# A helical minibinder against the ribonuclease VapC

This site on the ribonuclease VapC, from an Actinomycetes bacterium, poses a problem of mixed chemistry. A nonpolar stretch of helix lies among glutamates and arginines, so a binder has to cover hydrocarbon while accommodating charges of both signs. All structures and binding outcomes described here come from computation rather than experiment.

Target sequence: MADGSLYCDASALVKLVREERETAALLVELERWPTQVTSVVGEVEVRRVAERAGVAERAGMVLAELSLIELDDAIRRLAGRVGSRVLRSLDAIHLASAVSLRDDLGAFCCYDRRLIADAEAAGLTVLSPGLH

Starting binder sequence: MLSDLRRFIRKLRRLIEEGRIEEIKELVREFFRRKKEEGEMNPEMIDLLYRILEAFAEEEEDEEIREVLLRLAERIRRSA

In silico complex, binder last:
């Protein structure tokens, strides 16, 4: 059992809603961690993807097993300045939310190469199970 | 469905770590049987279960356990 929380951004969560090549490796990785977390914006992203794909009930199943980080004042302010200048706002919120966990953060699970790069530059351990 | 699958993966990892080969076989067969009875063993679920067993086999150093996992994966794949 790994130590700390596994933060999953939208690119990871959608693989649990819609089966993809990496889904099996991601599922195996999820169970190495005591806690899986995402942002409340990740909930919105997952629900929108699930609605478009006609599998809205799957979003609920995925989210029921996650802890959601609120978008509080500190996270909003940090999201306005983290990462590279080209980092998209939702990705900045994911990065800031993960950083806010401090010592409770075990790893950042993400498949978007730009966000991976920003997360690594921020000193986070990044996982992308099955990407290779 | 997802919570059942995650519990299965957690149990499977524990049995693999403990080298409990007959219990690994029993767990996999029981999970497959239950999902089939529930009408949830469609081609996508079969492929997912197959790939999960492969992922465990790939990281496993014990050749006997790796061979068991791959044999179970092959049986699951043939059930499609």
């Amino acid at each position: 059992m790994a130590d700390g929380s596994l933060y999953c951004d939208a690119s990871a969560l959608v693989k649990l809603v819609r089966e993809e090549r990496e889904t099996a490796a991601l599922l195996v990785e999820l169970e190495r961690w005591p806690t899986q977390v995402t942002s409340v914006v990740g909930e919105v992203e997952v629900r929108r993807v699930a609605e478009r794909a006609g599998v809205a009930e799957r979003a609920g199943m995925v989210l029921a097993e996650l802890s959601l980080i609120e978008l509080d004042d500190a996270i909003r302010r940090l999201a306005g300045r983290v990462g590279s200048r080209v980092l998209r706002s939702l990705d900045a919120i994911h990065l800031a939310s993960a950083v806010s966990l401090r010592d409770d953060l075990g790893a950042f699970c993400c498949y978007d190469r730009r966000l991976i790069a920003d997360a690594e530059a921020a000193g986070l351990t990044v996982l992308s199970p099955g990407l290779h | 469905m997802l919570s059942d699958l995650r519990r299965f993966i957690r149990k499977l990892r524990r049995l693999i770590e403990e080298g409990r080969i007959e219990e690994i076989k029993e767990l996999v067969r029981e999970f497959f049987r239950r999902k089939k009875e529930e009408g949830e063993m469609n081609p996508e679920m079969i492929d997912l279960l197959y790939r999960i067993l492969e992922a465990f086999a790939e990281e496993e150093e014990d050749e006997e356990i790796r061979e068991v996992l791959l044999r179970l994966a092959e049986r699951i794949r043939r059930s499609a």

The binder approaches with helices 1 and 3, facing the target's nonpolar Ala24, Leu27 and Val28 and its charged Glu19, Glu31, Arg32 and Glu65. Every mutation is in the binder. Each mutant is built on, and compared with, the reference: the best design so far, initially the starting sequence.

## The contact faces of helices 1 and 3

The first mutant combines R6T and R13K in helix 1. Arg6 forms salt bridges with the target's Glu31 and Glu65 and a hydrogen bond to its Gln36, while Arg13 lies against the target's Arg32 and hydrogen-bonds to the backbone of its Val28. Predicted binding is greatly reduced. Thr6 only grazes Glu31, and Lys13 rests on Glu31 and Arg32 without the backbone bond. Arginine's reach and multiple hydrogen-bond donors probably matter at one or both positions.

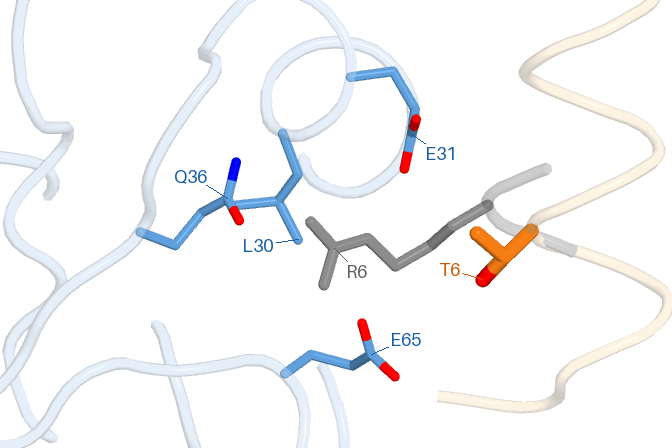
R6T beside the target's Leu30, Glu31, Gln36 and Glu65, with the old side chain gray, the new one orange and target residues blue. Each close-up shows one of several predicted models, with close polar atoms joined by dashes; the description keeps to bonds found in a majority of the models.

L2V, D47K and L48D come next. Leu2 touches the target's Val62; in helix 3, Asp47 sits near the target's Glu19, and Leu48 covers its Glu19, Ala24 and Leu27. This mutant is a far poorer predicted binder. Val2 keeps Val62 and adds the target's Arg58, but Lys47 finds no lasting partner. Asp48 trades nonpolar contact for a negative charge near Glu19, a plausible source of the loss.

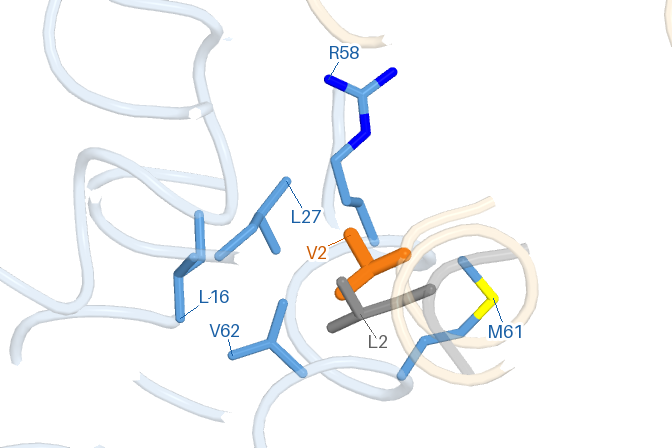
L2V with the target's Leu16, Leu27, Arg58, Met61 and Val62.

Another mutant joins L2V and R6T to R51Q, which replaces a helix 3 arginine that brushes the target's Ala24. The combination is expected to reduce affinity sharply. No reliable complex emerges, so new contacts cannot be read, although removing Arg6's salt bridges is again a likely factor.

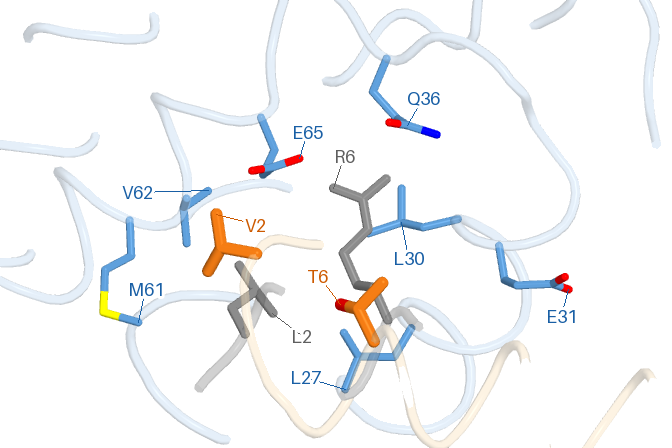
R6T and L2V with the target's Leu27, Leu30, Glu31, Gln36, Met61, Val62 and Glu65.

I9F enlarges a helix 1 residue seated against the target's Leu27 and Glu31, and E44G removes a helix 3 side chain at the fringe of the target's Glu19. The pair is predicted to diminish binding severely, and the binder's placement is uncertain. A rigid ring may not fit where isoleucine does, or glycine may loosen the helix.

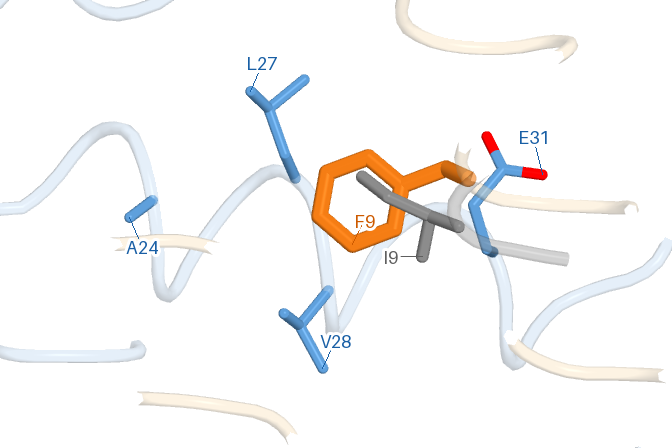
I9F with the target's Ala24, Leu27, Val28 and Glu31.

R10W replaces a helix 1 arginine salt-bridged to the target's Glu31, while R51Q again alters the residue skimming its Ala24. Predicted binding is reduced. Trp10 makes only glancing contact with the target's Met1 and Glu31, as does Gln51 with its Glu19, Arg21 and Ala24. The lost salt bridge is the simplest explanation, though both mutations remove positive charge.

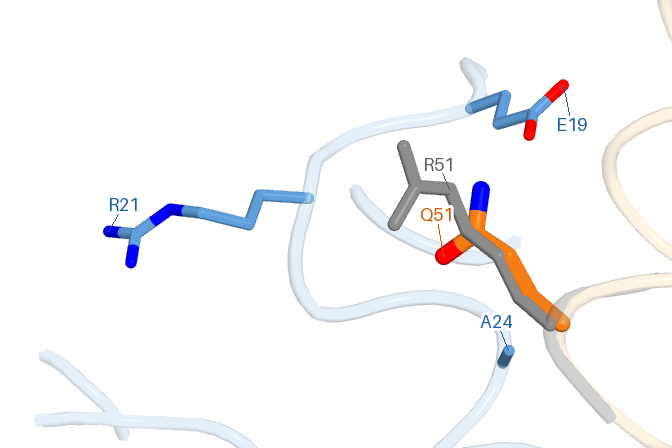
R51Q with the target's Glu19, Arg21 and Ala24.

## The rim and the outlying positions

I21K in helix 2 and E63P in helix 4 replace residues with no sustained target contact. Predicted binding is essentially unchanged. The new side chains also stay clear of the target, which probably explains the tolerance. The reference remains the starting design.

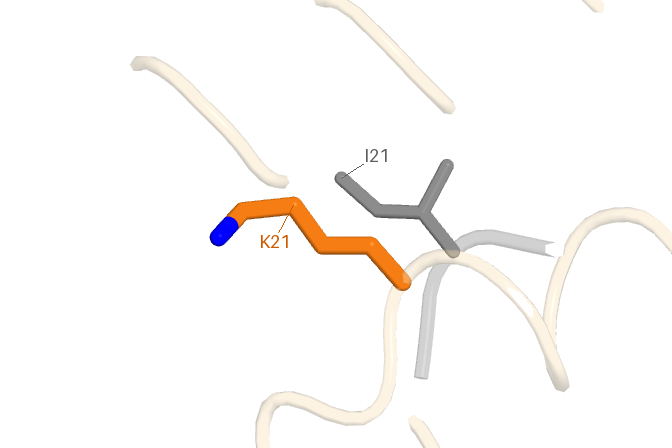
I21K, with no target residue close enough to be drawn.

S3P, R51K and E58D are then combined. Ser3, early in helix 1, grazes the target's Glu65, Arg51 grazes its Ala24, and Glu58 in helix 3 has no steady partner. Predicted binding is greatly improved, and all three mutations enter the reference. Pro3 lightly touches the target's Met61, Lys51 skims its Glu19 and Ala24, and Asp58 remains unengaged. Elsewhere, the binder's Glu44 and Asp47 settle against Glu19 and its Ile52 reaches the target's Val28, while Leu48 leaves the target's Leu27. The binder may be seated a little differently, but these contacts do not clearly explain the gain or single out one mutation.

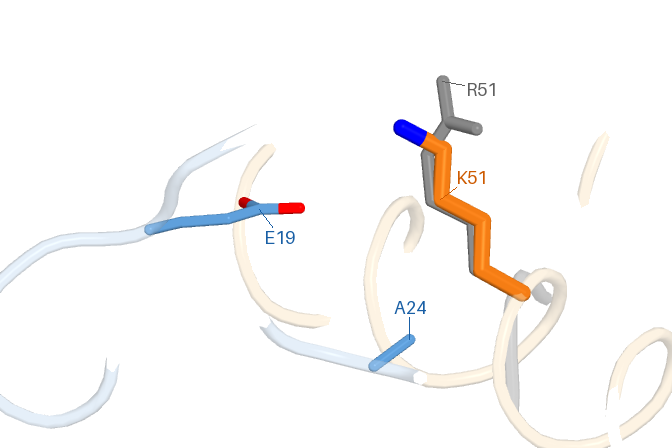
R51K with the target's Glu19 and Ala24.

The next mutant carries D4E, E44P and E67R. Asp4 and Glu67 have no regular target contact, whereas Glu44 now lies against the target's Glu19 and forms a salt bridge with its Arg58. The result is a poorer predicted binder. Glu4 and Arg67 stay out of contact, and Pro44 merely brushes Glu19. Asp47 and Ile52 lose their recently gained contacts as Leu48 regains Leu27. The missing salt bridge might contribute, but the distant mutations cannot be excluded.

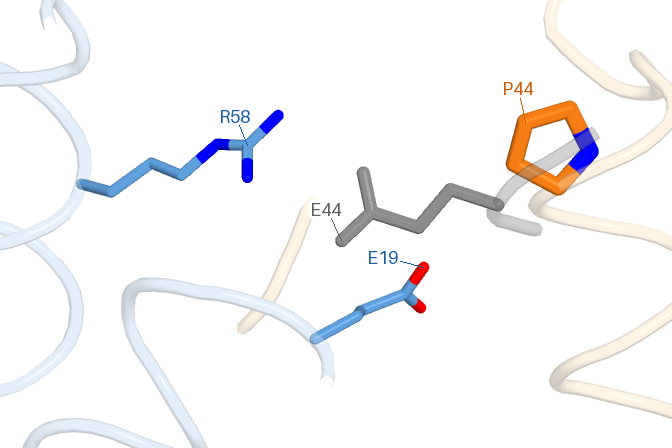
E44P with the target's Glu19 and Arg58.

## The nonpolar patch and its charged borders

M1A shortens the terminal residue, which skims the target's Arg58 and Met61, and I52V trims a helix 3 side chain resting on its Ala24 and Val28. Predicted binding stays about the same, and neither is kept. Ala1 still brushes Met61 and Val52 retains both partners, so a smaller branched side chain seems sufficient here.

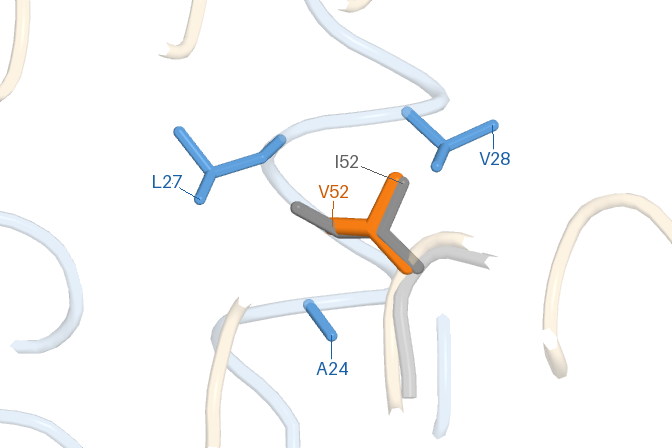
I52V with the target's Ala24, Leu27 and Val28.

D47E and L48R alter neighbors in helix 3: Asp47 lies against the target's Glu19, and Leu48 covers its Glu19, Thr23 and Ala24. Together they are expected to reduce affinity greatly. Glu47 loses steady contact. Arg48 forms a salt bridge with Glu19 and touches the target's Leu27, but leaves Thr23 and Ala24 and approaches the like-charged Arg58. Mutants with either charge at position 48 fare badly, suggesting that it needs a nonpolar residue, although position 47 changes in both.

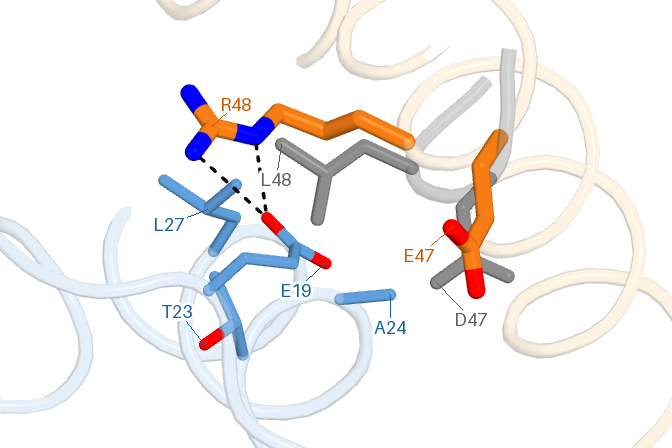
L48R and D47E with the target's Glu19, Thr23, Ala24 and Leu27.

R6T is now combined with R13W and E59Q. Arg6 engages the target's Leu30, Glu31, Gln36 and Glu65, Arg13 bonds to its Val28 backbone, and Glu59 in helix 3 forms a salt bridge with its Arg32. Predicted binding falls steeply, with no dependable bound arrangement. Stripping so much polar pairing at once is the probable cause.

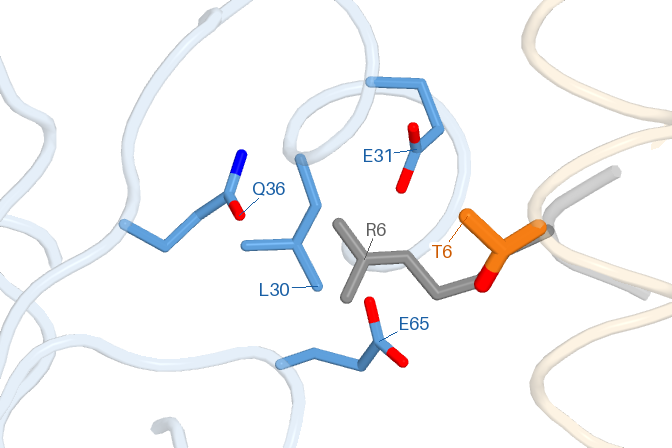
R6T with the target's Leu30, Glu31, Gln36 and Glu65.

I9R, D47K and K51I follow. Ile9 sits on the target's Leu27 and Glu31, Asp47 meets its Glu19, and Lys51 skirts its Glu19 and Ala24. This is a much poorer predicted binder, and its position on the target is unresolved. Placing a charge against Leu27 could be costly, though the helix 3 mutations may share responsibility.

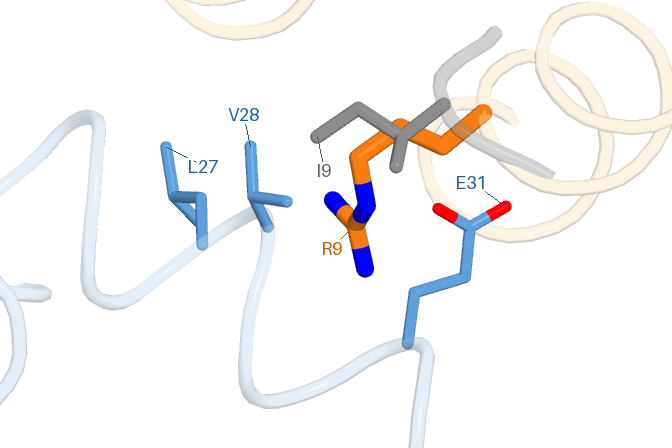
I9R with the target's Leu27, Val28 and Glu31.

R10D reverses the charge of a residue paired with the target's Glu31. It comes with D47N and K51R, at positions beside the target's Glu19. The set is predicted to diminish binding. Asn47 gains a hydrogen bond to Glu19 and Arg51 remains peripheral, but Asp10 sets a negative charge near Glu31, and the binder's Arg13 loses its hold on the target's Val28 and Arg32. As with R10W, the result suggests a preference for positive charge at position 10.

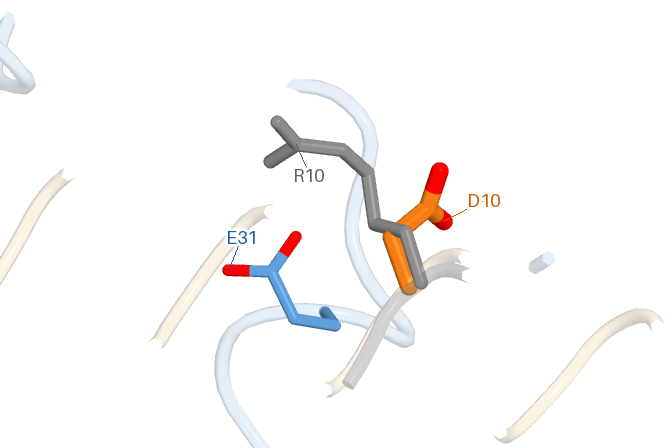
R10D with the target's Glu31.

M1I, I9M and A55W are all nonpolar exchanges. Met1 grazes the target's Arg58 and Met61, Ile9 contacts its Leu27 and Glu31, and Ala55 in helix 3 just reaches its Val28. Predicted binding is greatly reduced. Ile1 brushes Met61, Met9 adds Val28, and Trp55 lies on the target's Ala25. Meanwhile Arg13 loses its backbone bond, and Arg6 and Arg10 fit less closely against the target's Glu65 and Glu31, respectively. The bulky tryptophan or the longer residue at position 9 may displace helix 1.

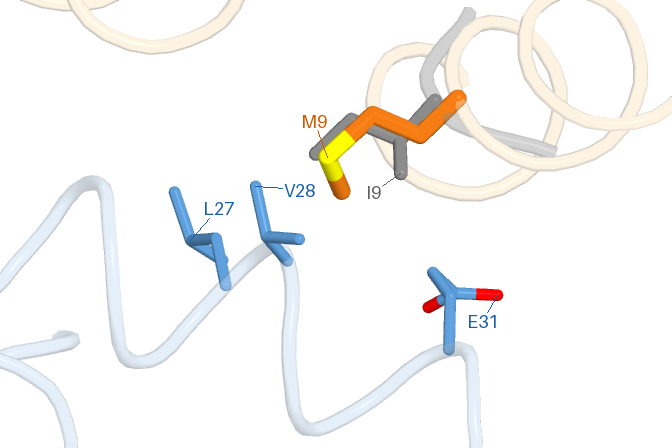
I9M with the target's Leu27, Val28 and Glu31.

## Helix 3 and the loop before it

K51D replaces the lysine at the edge of the target's Glu19 and Ala24, while I52V again trims the residue on its Ala24 and Val28. Expected affinity drops sharply. Asp51 only brushes Ala24, Val52 loses Val28, and the binder's Asp47 withdraws from Glu19. Because I52V is tolerated alongside M1A, K51D is the likelier cause, perhaps through adding another carboxylate to the region facing Glu19.

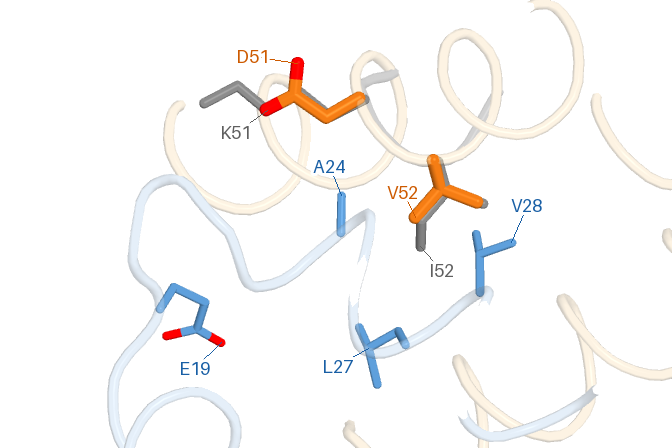
I52V and K51D with the target's Glu19, Ala24, Leu27 and Val28.

M1S and N42D accompany another E44P. Met1 skims the target's Arg58 and Met61, Asn42 lies in a loop without steady contact, and Glu44 touches the target's Glu19 and pairs with Arg58. Predicted binding is effectively unchanged, so the reference stands. Ser1 and Asp42 are unengaged, Pro44 grazes Glu19, and the binder's Ala55 moves onto the target's Val28. The Glu44 salt bridge thus appears dispensable in this setting, making it a weak explanation for the earlier loss with E44P.

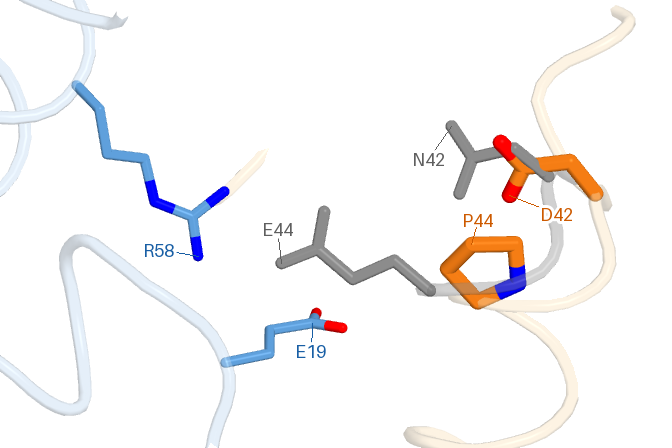
E44P and N42D with the target's Glu19 and Arg58.

E40W changes a loop residue with no sustained target contact, and A55V enlarges the alanine that just reaches the target's Val28. The pair is predicted to boost binding, and both are kept. Trp40 remains unengaged, whereas Val55 fits against the target's Ala24, Ala25 and Val28. Leu48 regains the target's Leu27, although Ile52 leaves Val28. Valine probably fills space that alanine leaves open, without tryptophan's bulk, but its effect is not separated from that of E40W.

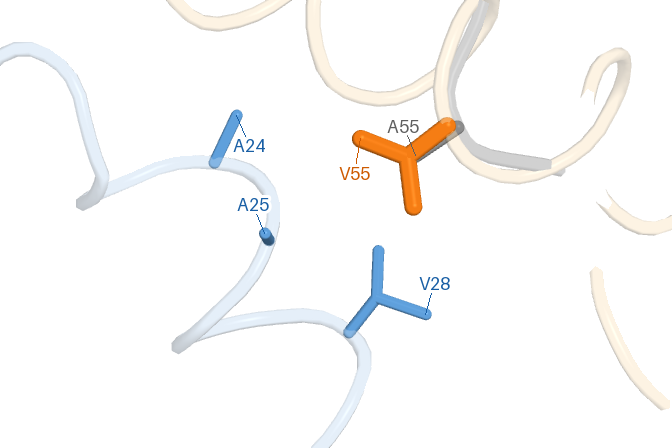
A55V with the target's Ala24, Ala25 and Val28.

## The interface as a whole

This mutant is the best design overall. With S3P, E40W, R51K, A55V and E58D, it is a far better predicted binder than the starting design, and its interface is modelled with confidence.

Final binder sequence: MLPDLRRFIRKLRRLIEEGRIEEIKELVREFFRRKKEEGWMNPEMIDLLYKILEVFADEEEDEEIREVLLRLAERIRRSA

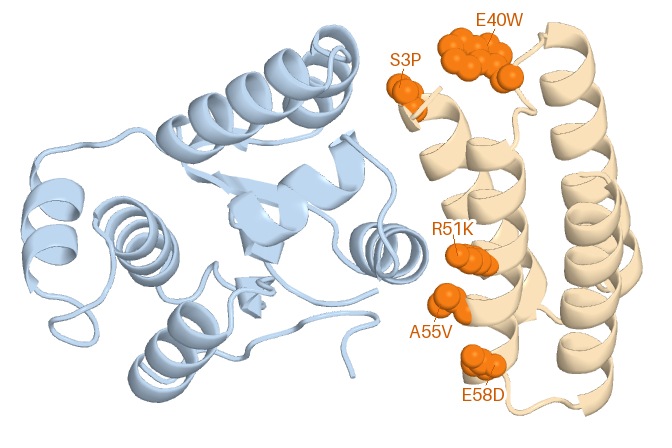
The final complex, with the target pale blue, the binder pale orange and side chains that differ from the start as orange spheres.

The predictions favor a nonpolar center flanked by long, charged side chains, though every inference rests on combined mutations. In helix 1, they favor Arg6 for the target's Glu31, Gln36 and Glu65, Arg10 for Glu31, and Arg13 for the backbone of Val28 and Glu31. Medium-sized aliphatic residues sit alongside: Ile9 on the target's Leu27, and Leu2 on its Met61 and Val62.

In helix 3, the favored arrangement covers the target's Thr23, Ala24, Ala25, Leu27 and Val28 with Leu48, isoleucine or valine at 52, Val55 and Phe56. At the border, it retains Lys51 near the target's Glu19 and Glu59 paired with its Arg32. Positions 1, 21, 42 and 63 appear more permissive.

The predictions argue against shortening Arg6, placing a charge at 9 or 48, putting an acidic residue at 10 or 51, and crowding 9 or 55 with a large aromatic ring.